# Substitutions in an antibody Fv modelled against a bacterial UPF0033 protein

The target is a bacterial UPF0033 domain-containing protein, and the sequence used here may represent a single domain of it. The site is a mostly helical surface with adjoining loops, where leucines, a proline and a phenylalanine lie among charged and polar residues.

Target sequence: MPADIHCDAELDASGLNCPLPLLKAKLELNRLASGQVLKVIATDAGSQRDFRAFAELAGHQLLREEADQGQYRYWLRKK

The binder is an antibody Fv with two chains, VH and VL.

Starting design: VH: QVQLQESGPGLVKPSETLSLTCTVSGFLGEYYRWHWVRQAPGKGLEWLGVITYNGFTIYNTPFTSRLTISVDTSKNQFSLKLSSVTAADTAVYYCARVGIDDNYHWGQGTLVTVSS VL: EIVLTQSPDFQSVTPKEKVTITCRASQSVFKTLHWYQQKPDQSPKLLIKHTNELLSGIPSRFSGSGSGTDFTLTINSLEAEDAATYYCQQSFNFHLTFGQGTKLEIK

Structure prediction before any mutation:
């Protein structure tokens, strides 16, 4: 799909409940350099608030959020 | 500001179970990780394990057979049980909270002595 | 398990001098290396997170550097109150580890 945002890494956190999608994404960001992008896939609806809060508190940039049919996708640029 | 306080018996007999509770001011937030760390007299810091509010745990490898960490969200507490203790388990035990911003807050520590 | 090895174990230092403490990891932890200060009978105090991020309220004479496997804590112009034991700690994964500690004393 030509509309996909570039990502340097992807985490599939489907089936995991809060707080695990957030905490695993945080760990995956440890492997990335400043400016690189992590894509996260989650199925817990609470993850939307979690990833918005995480980006704000840790200083990462939430580039895009998508939600459809119980799947949530986040693109985080590491500060 | 969050405060953490360790509590439990200061003296435990060999072969018995060491049991400690960490009481947290405020709610056990869903994003926090809750750690136990100990320090034997004159020695360094030793990580024991971590729990999240939903019960996910990871234990340090040497302790996997003896250590249980649990959380009681209704009491804003998380707890440590270490079975079959010996004198080598004598230490100051700390509880600690870390947020998603990687800021750590530590309790004051409680000395537990294992002795007959 | 990620082993952290600090150097030196002990150092006696004259006030106002520069102090350097190193921490070496057995595998890359990228930038997820933190530094603590612990004074006698006190809980550990976080000084620096993520290699070089100084926490609020920590004097600017403290600084950190490094990446991957080799990290350094520097105290520029040591003060008497800096006598303490210093620990590095990694949080690359859920399983945390600490260095063995470096005790600083004042000459």
């Amino acid at each position: 799909m030509p509309a996909d945002i570039h990502c340097d890494a992807e985490l599939d956190a489907s089936g995991l409940n809060c707080p695990l999608p957030l905490l695993k994404a945080k760990l995956e960001l440890n492997r990335l350099a400043s400016g690189q992008v992590l894509k996260v896939i989650a199925t817990d609806a609470g993850s939307q608030r979690d990833f918005r809060a995480f980006a704000e508190l840790a200083g990462h940039q939430l580039l895009r959020e998508e939600a459809d049919q119980g799947q949530y996708r986040y693109w985080l640029r590491k500060k | 500001q969050v405060q953490l306080q360790e509590s439990g018996p200061g003296l435990v007999k060999p072969s018995e179970t060491l049991s400690l509770t960490c009481t947290v001011s405020g709610f056990l937030g869903e994003y926090y990780r809750w750690h136990w760390v100990r320090q034997a007299p004159g020695k360094g810091l030793e990580w024991l394990g971590v729990i999240t509010y939903n019960g996910f745990t990871i234990y340090n490898t040497p302790f996997t057979s003896r250590l249980t960490i649990s959380v009681d969200t209704s009491k804003n507490q998380f707890s440590l049980k270490l079975s079959s203790v010996t004198a080598a388990d004598t230490a100051v035990y700390y509880c600690a909270r870390v947020g998603i911003d990687d800021n750590y807050h530590w309790g004051q520590g409680t000395l537990v002595t294992v002795s007959s | 398990e990620i082993v952290l090895t600090q150097s030196p174990d002990f150092q006696s230092v004259t006030p106002k001098e520069k102090v350097t403490i190193t921490c070496r990891a057995s595998q890359s932890v990228f930038k997820t290396l933190h530094w603590y200060q612990q004074k006698p009978d006190q809980s550990p105090k976080l000084l620096i997170k993520h290699t070089n991020e100084l926490l609020s309220g920590i004097p600017s004479r403290f600084s950190g550097s490094g990446s991957g496997t080799d990290f350094t804590l520097t105290i520029n112009s040591l003060e008497a109150e800096d006598a303490a034991t210093y620990y590095c700690q990694q949080s690359f994964n859920f399983h945390l580890t600490f260095g063995q500690g470096t005790k600083l004393e004042i000459k």

No binding measurements were made, and all structures and outcomes described here are computed predictions. Numbering is sequential along each chain rather than by an antibody scheme. Binder residues are marked VH or VL, and unmarked residues belong to the target. Each candidate is made from and compared with the current lead, which is initially the starting design.

## 1. VL Phe30 in CDR-L1

Glutamate in place of VL Phe30 is predicted to leave binding about the same. The phenylalanine rests against target Asn30 and Arg31, whereas the glutamate only grazes them and forms no salt bridge with the arginine. Elsewhere, VH Glu30 no longer lies close to the similarly charged Asp50. Either the ring contributes little or this relief offsets its loss. The current lead stays.

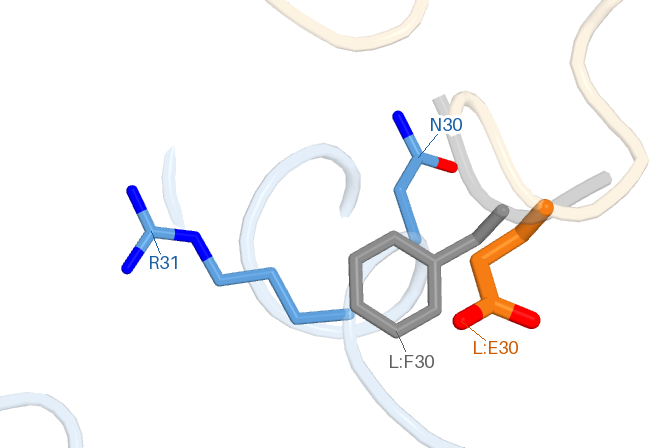
Glutamate in place of VL Phe30 near Asn30 and Arg31, with the old side chain in gray, the new one in orange and target residues in blue. Each close-up shows one of several predicted models, with close polar atoms joined by dashes; only those that persist from model to model count as bonds in the text.

## 2. VH Gly99 in CDR-H3

The candidate with arginine in place of VH Gly99 should, by prediction, bind far less tightly than the current lead. The glycine makes only marginal contact with Lys26. The candidate cannot be placed reliably on the target, so its contacts are unknown. A long, positive side chain may crowd the loop or repel that lysine, and the glycine is retained.

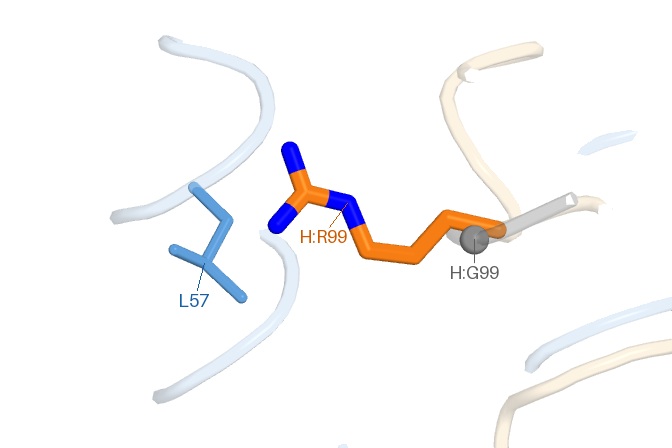
Arginine in place of VH Gly99, overlaid on the earlier design's pose, with target Leu57.

## 3. VH Asn54 in CDR-H2

With methionine in place of VH Asn54, the target is expected to be bound less well than by the current lead. Both side chains lie against Pro19, so the contacts do not explain the decline. A short polar residue may suit this target loop better than a long, flexible one. The substitution is dropped.

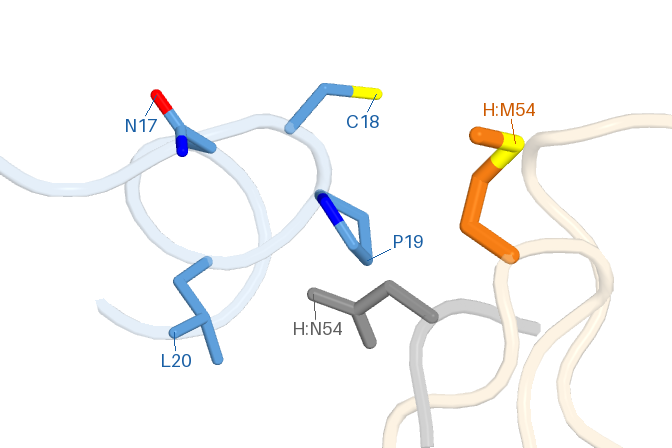
Methionine in place of VH Asn54, with target Asn17, Cys18, Pro19 and Leu20.

## 4. VH Asp102 in CDR-H3

Consider glutamate in place of VH Asp102. Relative to the current lead, predicted affinity is lowered. The aspartate forms a salt bridge with Lys26, which the glutamate keeps while also packing against the lysine. Since the charge is unchanged, the extra methylene may make the pairing more strained or more costly to hold in position. The aspartate stays.

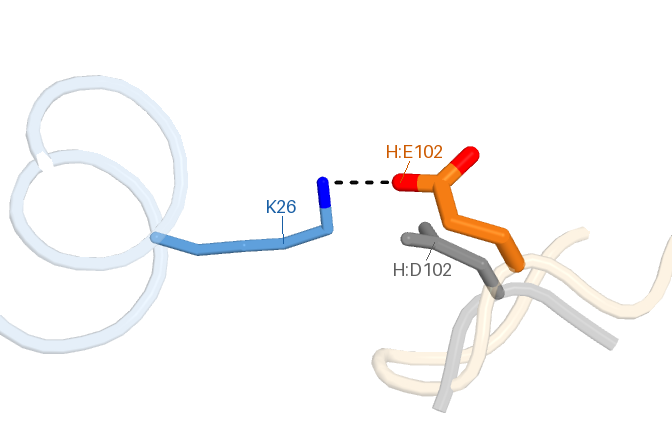
Glutamate in place of VH Asp102, with target Lys26.

## 5. VL Phe94 in CDR-L3

For glutamine in place of VL Phe94, the modelled binding outlook is negative. The phenylalanine covers Leu23 and Leu27, which lie one helical turn apart, but the glutamine reaches only Leu27. A new hydrogen bond from VH Tyr31 to Arg49 apparently does not compensate. This leucine patch probably prefers a broad nonpolar partner, and the ring is kept.

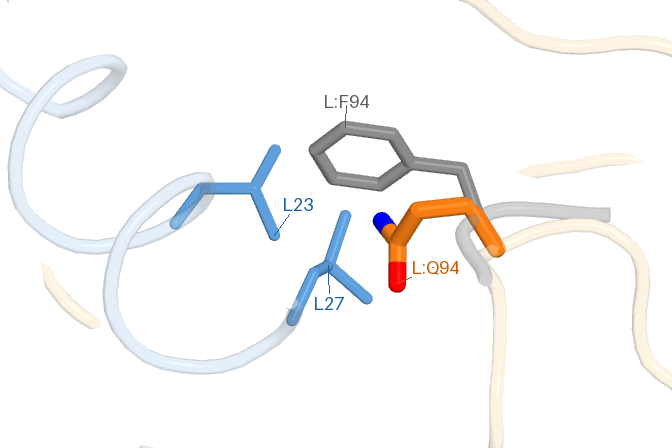
Glutamine in place of VL Phe94, with target Leu23 and Leu27.

## 6. VH Arg33 in CDR-H1

Aspartate in place of VH Arg33 moves predicted binding downward. The arginine packs against Leu23, although its positive charge lies near Lys26. The aspartate removes that possible repulsion but makes no consistent contact with the target.

The surroundings also rearrange. VH Thr52 shifts from Pro19 to Leu23, VH Tyr31 gains contact with Leu57 and a hydrogen bond to Arg49, and VH Glu30 is no longer close to Asp50. The arginine's reach seems to outweigh its awkward charge, and it is retained.

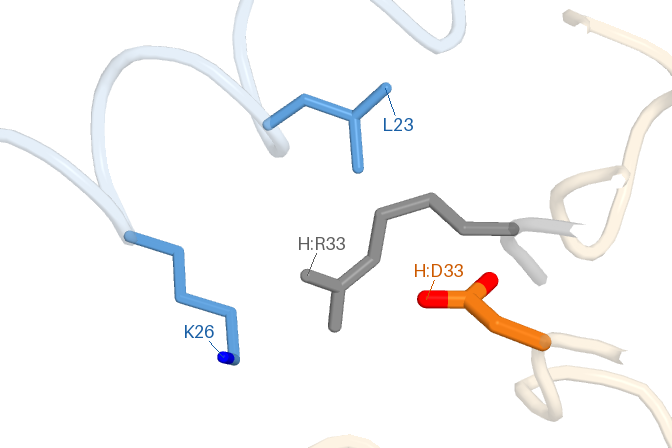
Aspartate in place of VH Arg33, with target Leu23 and Lys26.

## 7. VH Phe56 in CDR-H2

Arginine in place of VH Phe56 is predicted to reduce binding sharply. The phenylalanine sits against Leu20, while the arginine candidate yields no trustworthy bound arrangement. A plausible cause is the exchange of a hydrophobic contact for a charged group that is costly to shield from water. The current lead is unchanged.

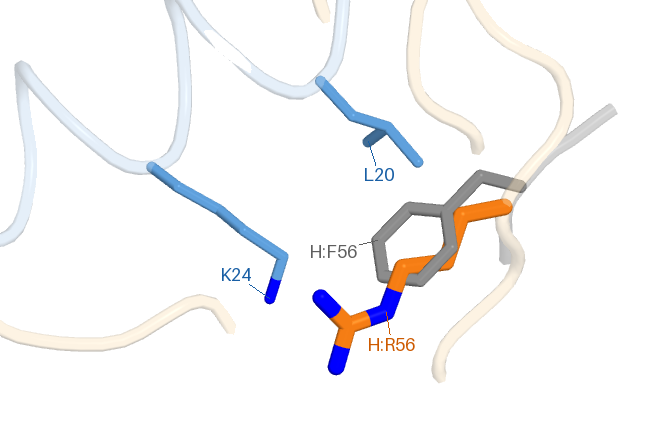
Arginine in place of VH Phe56, overlaid on the earlier design's pose, with target Leu20 and Lys24.

## 8. VL Asn93 in CDR-L3

The candidate with leucine in place of VL Asn93 is expected to bind less tightly than the current lead. Either residue only brushes Leu27, so the added hydrophobic surface gains no real packing. The contacts leave the loss unexplained, though asparagine may help the loop hold its shape. The leucine is not adopted.

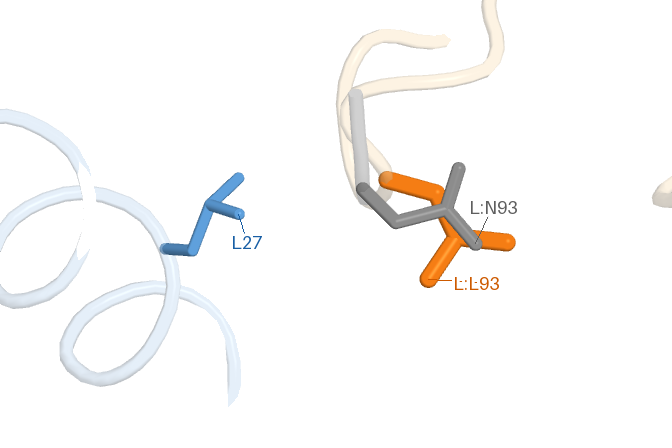
Leucine in place of VL Asn93, with target Leu27.

## 9. VH Asp101 in CDR-H3

With arginine in place of VH Asp101, the target is predicted to be bound far worse than by the current lead. The aspartate has only a glancing contact with Leu57, yet the arginine candidate has no dependable placement on the target. Added bulk or charge reversal may be responsible, since the site includes the positive Lys26 and Lys79. The aspartate remains.

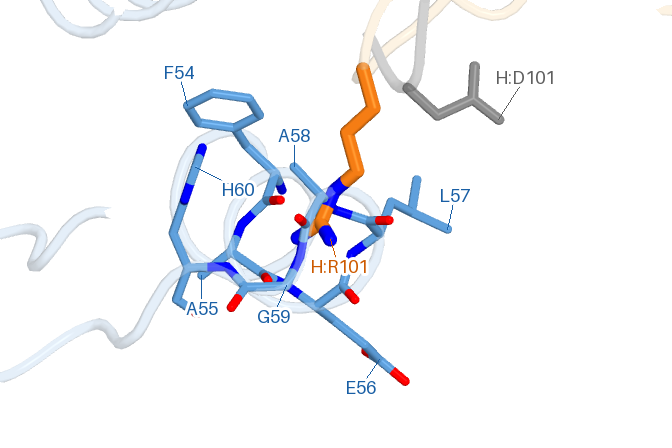
Arginine in place of VH Asp101, overlaid on the earlier design's pose, with target residues Phe54 through His60.

## 10. VL Ser91 in CDR-L3

Consider threonine in place of VL Ser91. Computed affinity is neither appreciably raised nor lowered. Both residues make a backbone hydrogen bond to Asn30, and such a bond need not depend on the side chain, which probably explains why the extra methyl group is tolerated. The current lead keeps its serine.

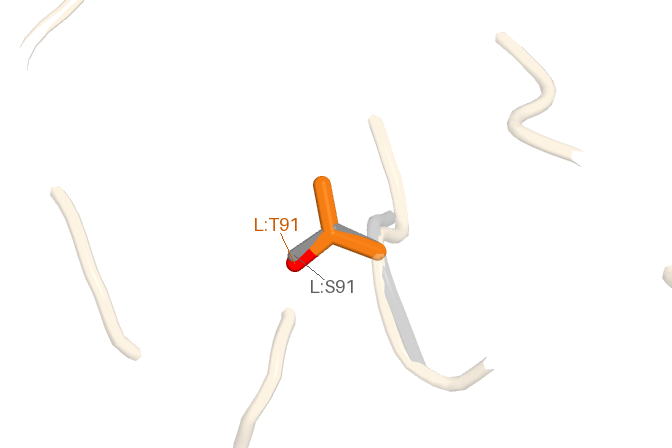
Threonine in place of VL Ser91, with no target residue near enough to be drawn.

## 11. VH Ile100 in CDR-H3

For leucine in place of VH Ile100, the predicted binding outlook is positive. The isoleucine packs against Phe54 and Leu57, and the leucine keeps both while also reaching Leu22. The two side chains are the same size, but leucine branches farther from the backbone, which may fit this hydrophobic patch more closely. This candidate becomes the current lead.

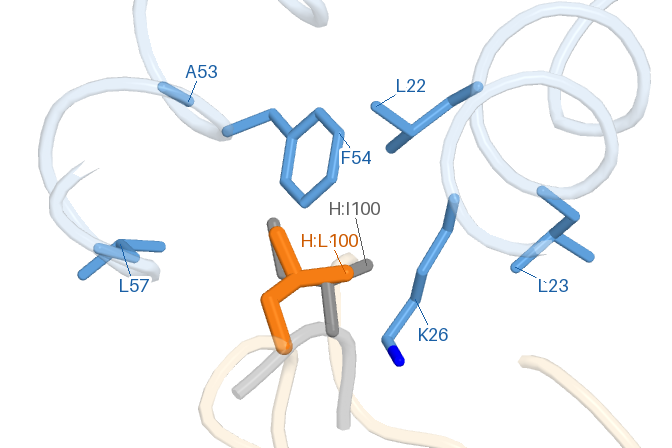
Leucine in place of VH Ile100, with target Leu22, Leu23, Lys26, Ala53, Phe54 and Leu57.

## 12. VH Leu100 in CDR-H3

Tyrosine in place of VH Leu100 sends predicted binding steeply downward. The leucine fits among Leu22, Phe54 and Leu57, whereas the tyrosine complex is too uncertain for contacts to be assigned. A space that accepts isoleucine and leucine is probably too tight for a rigid ring, or too nonpolar for its hydroxyl. The leucine is carried forward.

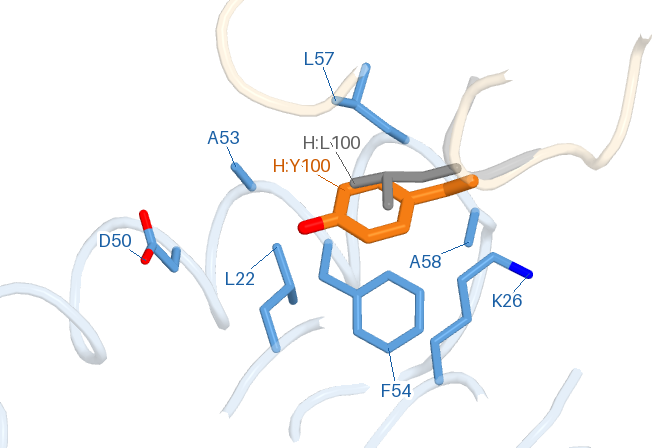
Tyrosine in place of VH Leu100, overlaid on the earlier design's pose, with target residues including Leu22, Phe54 and Leu57.

## 13. VH Glu30 in CDR-H1

Arginine in place of VH Glu30 is predicted to enhance binding. The glutamate forms a salt bridge with Arg49, whereas the arginine pairs with the adjacent Asp50 and also lies against Cys18. A salt bridge from VL Glu53 to Lys79, seen in the starting design, reappears. Either charge can find a partner here, so arginine's advantage may come from combining an ion pair with packing. This candidate, which also carries VH Leu100, becomes the current lead.

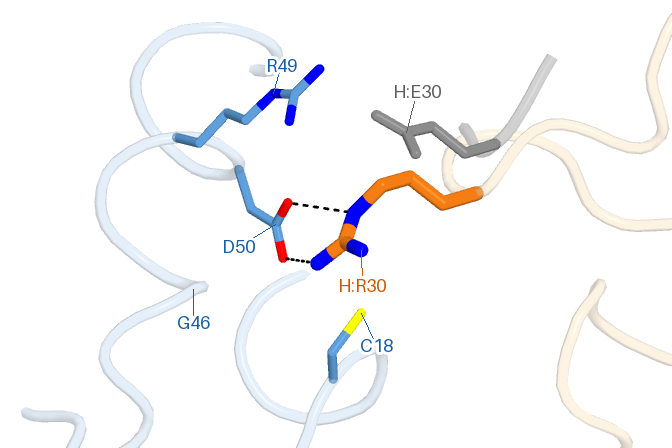
Arginine in place of VH Glu30, with target Cys18, Gly46, Arg49 and Asp50.

## 14. VL Asn93 in CDR-L3

The candidate with phenylalanine in place of VL Asn93 is expected to bind less tightly than the current lead. The asparagine scarcely meets Leu27, and the ring merely skims Leu27 and Arg31. Meanwhile, packing is lost between VH Arg33 and Lys26 and between VH Leu100 and Leu57. As with leucine, a larger hydrophobic residue finds little to cover here and may disturb the loop. The asparagine stays.

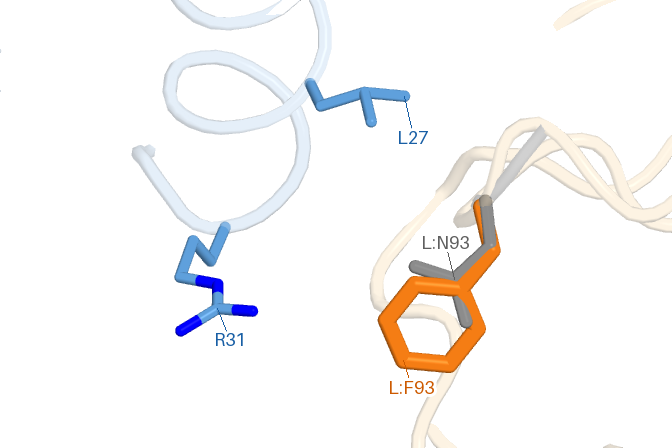
Phenylalanine in place of VL Asn93, with target Leu27 and Arg31.

## 15. VH Gly99 in CDR-H3

With aspartate in place of VH Gly99, the target is predicted to be bound better than by the current lead. Like the glycine, the aspartate hardly contacts Lys26, and the changes appear elsewhere. VH Asp101 gains packing against Ala58 and a salt bridge to Lys79, which VL Glu53 gives up. Contact with Leu57 passes from VH Leu100 to VH Tyr31.

The benefit therefore seems indirect, perhaps through a reshaped loop or a more negative charge near the target's lysines. The latter would also fit the poor result for arginine at this position. The aspartate joins VH Arg30 and VH Leu100 in the current lead.

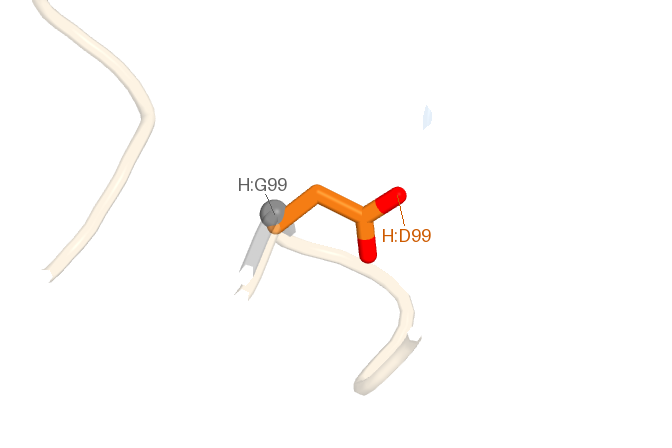
Aspartate in place of VH Gly99, with no target residue near enough to be drawn.

## 16. VH Arg30 in CDR-H1

Consider serine in place of VH Arg30. Relative to the current lead, modelled affinity is lowered. The arginine packs against Cys18 and Arg49 and pairs with Asp50, while the serine makes only faint contact with Cys18 and Pro19. VH Leu100 gains contact with Lys26, but VH Tyr31 loses Ala53, VH Arg33 loses its packing against Lys26, and VL Phe30 loses Asn30. Removing a positive charge beside Arg49 apparently does not repay these losses, and the arginine is retained.

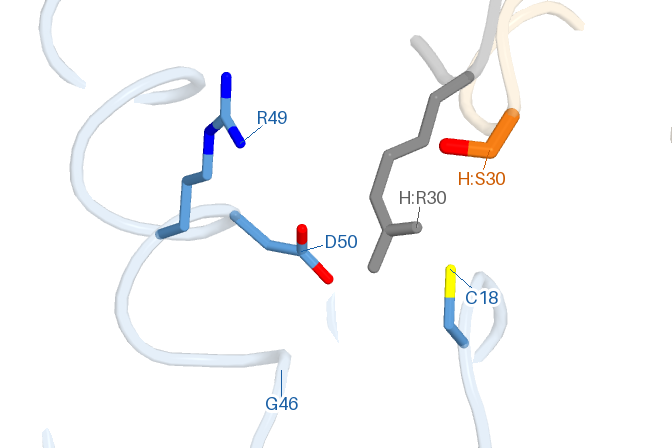
Serine in place of VH Arg30, with target Cys18, Gly46, Arg49 and Asp50.

## 17. VL Phe30 in CDR-L1

Tyrosine in place of VL Phe30 shifts predicted binding in no clear direction. Both rings lie against Asn30 and Arg31, and the hydroxyl adds no new interaction. Together with the neutral result for glutamate, this suggests a tolerant position. The phenylalanine is kept.

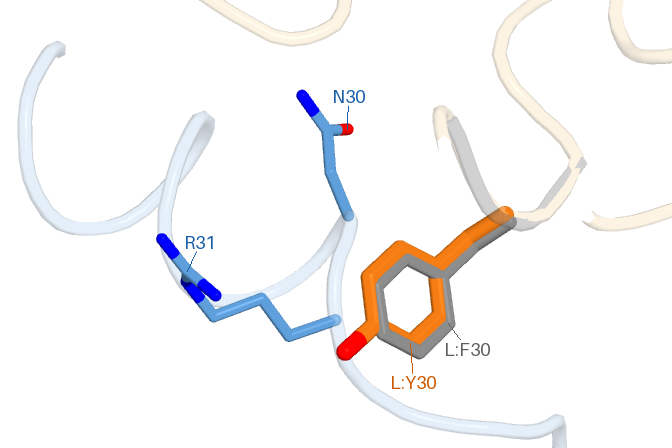
Tyrosine in place of VL Phe30, with target Asn30 and Arg31.

## The final design and what the target favors

The best design overall is candidate 15, with arginine in place of VH Glu30, aspartate in place of VH Gly99 and leucine in place of VH Ile100. It is predicted to bind far better than the starting design, and its interface is modelled with confidence.

Final design: VH: QVQLQESGPGLVKPSETLSLTCTVSGFLGRYYRWHWVRQAPGKGLEWLGVITYNGFTIYNTPFTSRLTISVDTSKNQFSLKLSSVTAADTAVYYCARVDLDDNYHWGQGTLVTVSS VL: EIVLTQSPDFQSVTPKEKVTITCRASQSVFKTLHWYQQKPDQSPKLLIKHTNELLSGIPSRFSGSGSGTDFTLTINSLEAEDAATYYCQQSFNFHLTFGQGTKLEIK

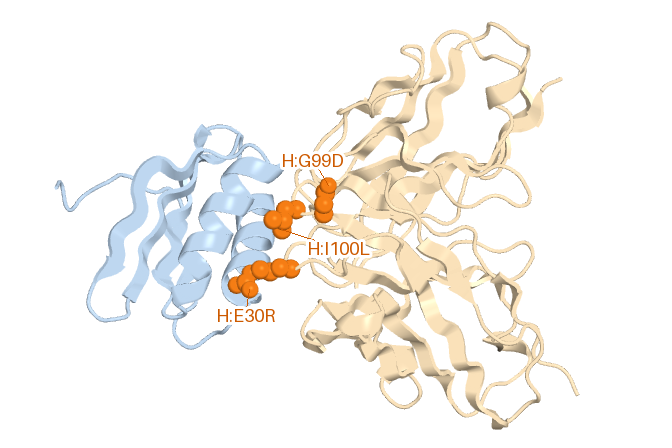
The whole final complex, with the target in pale blue, the binder in pale orange and the side chains that differ from the start as orange spheres.

The predictions favor well-fitted nonpolar cover for the target's hydrophobic surface. This means leucine at VH 100 against Leu22 and Phe54, with phenylalanines at VH 56 against Leu20 and at VL 94 across Leu23 and Leu27. VH Tyr31, which is never varied, lies against Leu22, Ala53 and Leu57 and hydrogen-bonds to Asp50.

Around these contacts, both charge and length appear to matter. Arginine is favored at VH 30, where it pairs with Asp50, and at VH 33, where it reaches Leu23 and Lys26. Aspartates are favored in CDR-H3, at VH 102 for Lys26, at VH 101 for Lys79 and, indirectly, at VH 99. Asparagine is preferred at VL 93 and at VH 54, which hydrogen-bonds to the backbone of Cys18 in the final model. VL Ser91 and VL Phe92 hold Asn30 through backbone hydrogen bonds, and VL 30 and VL 91 tolerate the substitutions tried.

The predictions weigh most heavily against arginine at VH 56, VH 99 or VH 101 and against tyrosine at VH 100. They also disfavor short replacements for the CDR-H1 arginines, a longer acid at VH 102, glutamine at VL 94, and larger hydrophobic residues at VH 54 or VL 93, where they gain no new packing.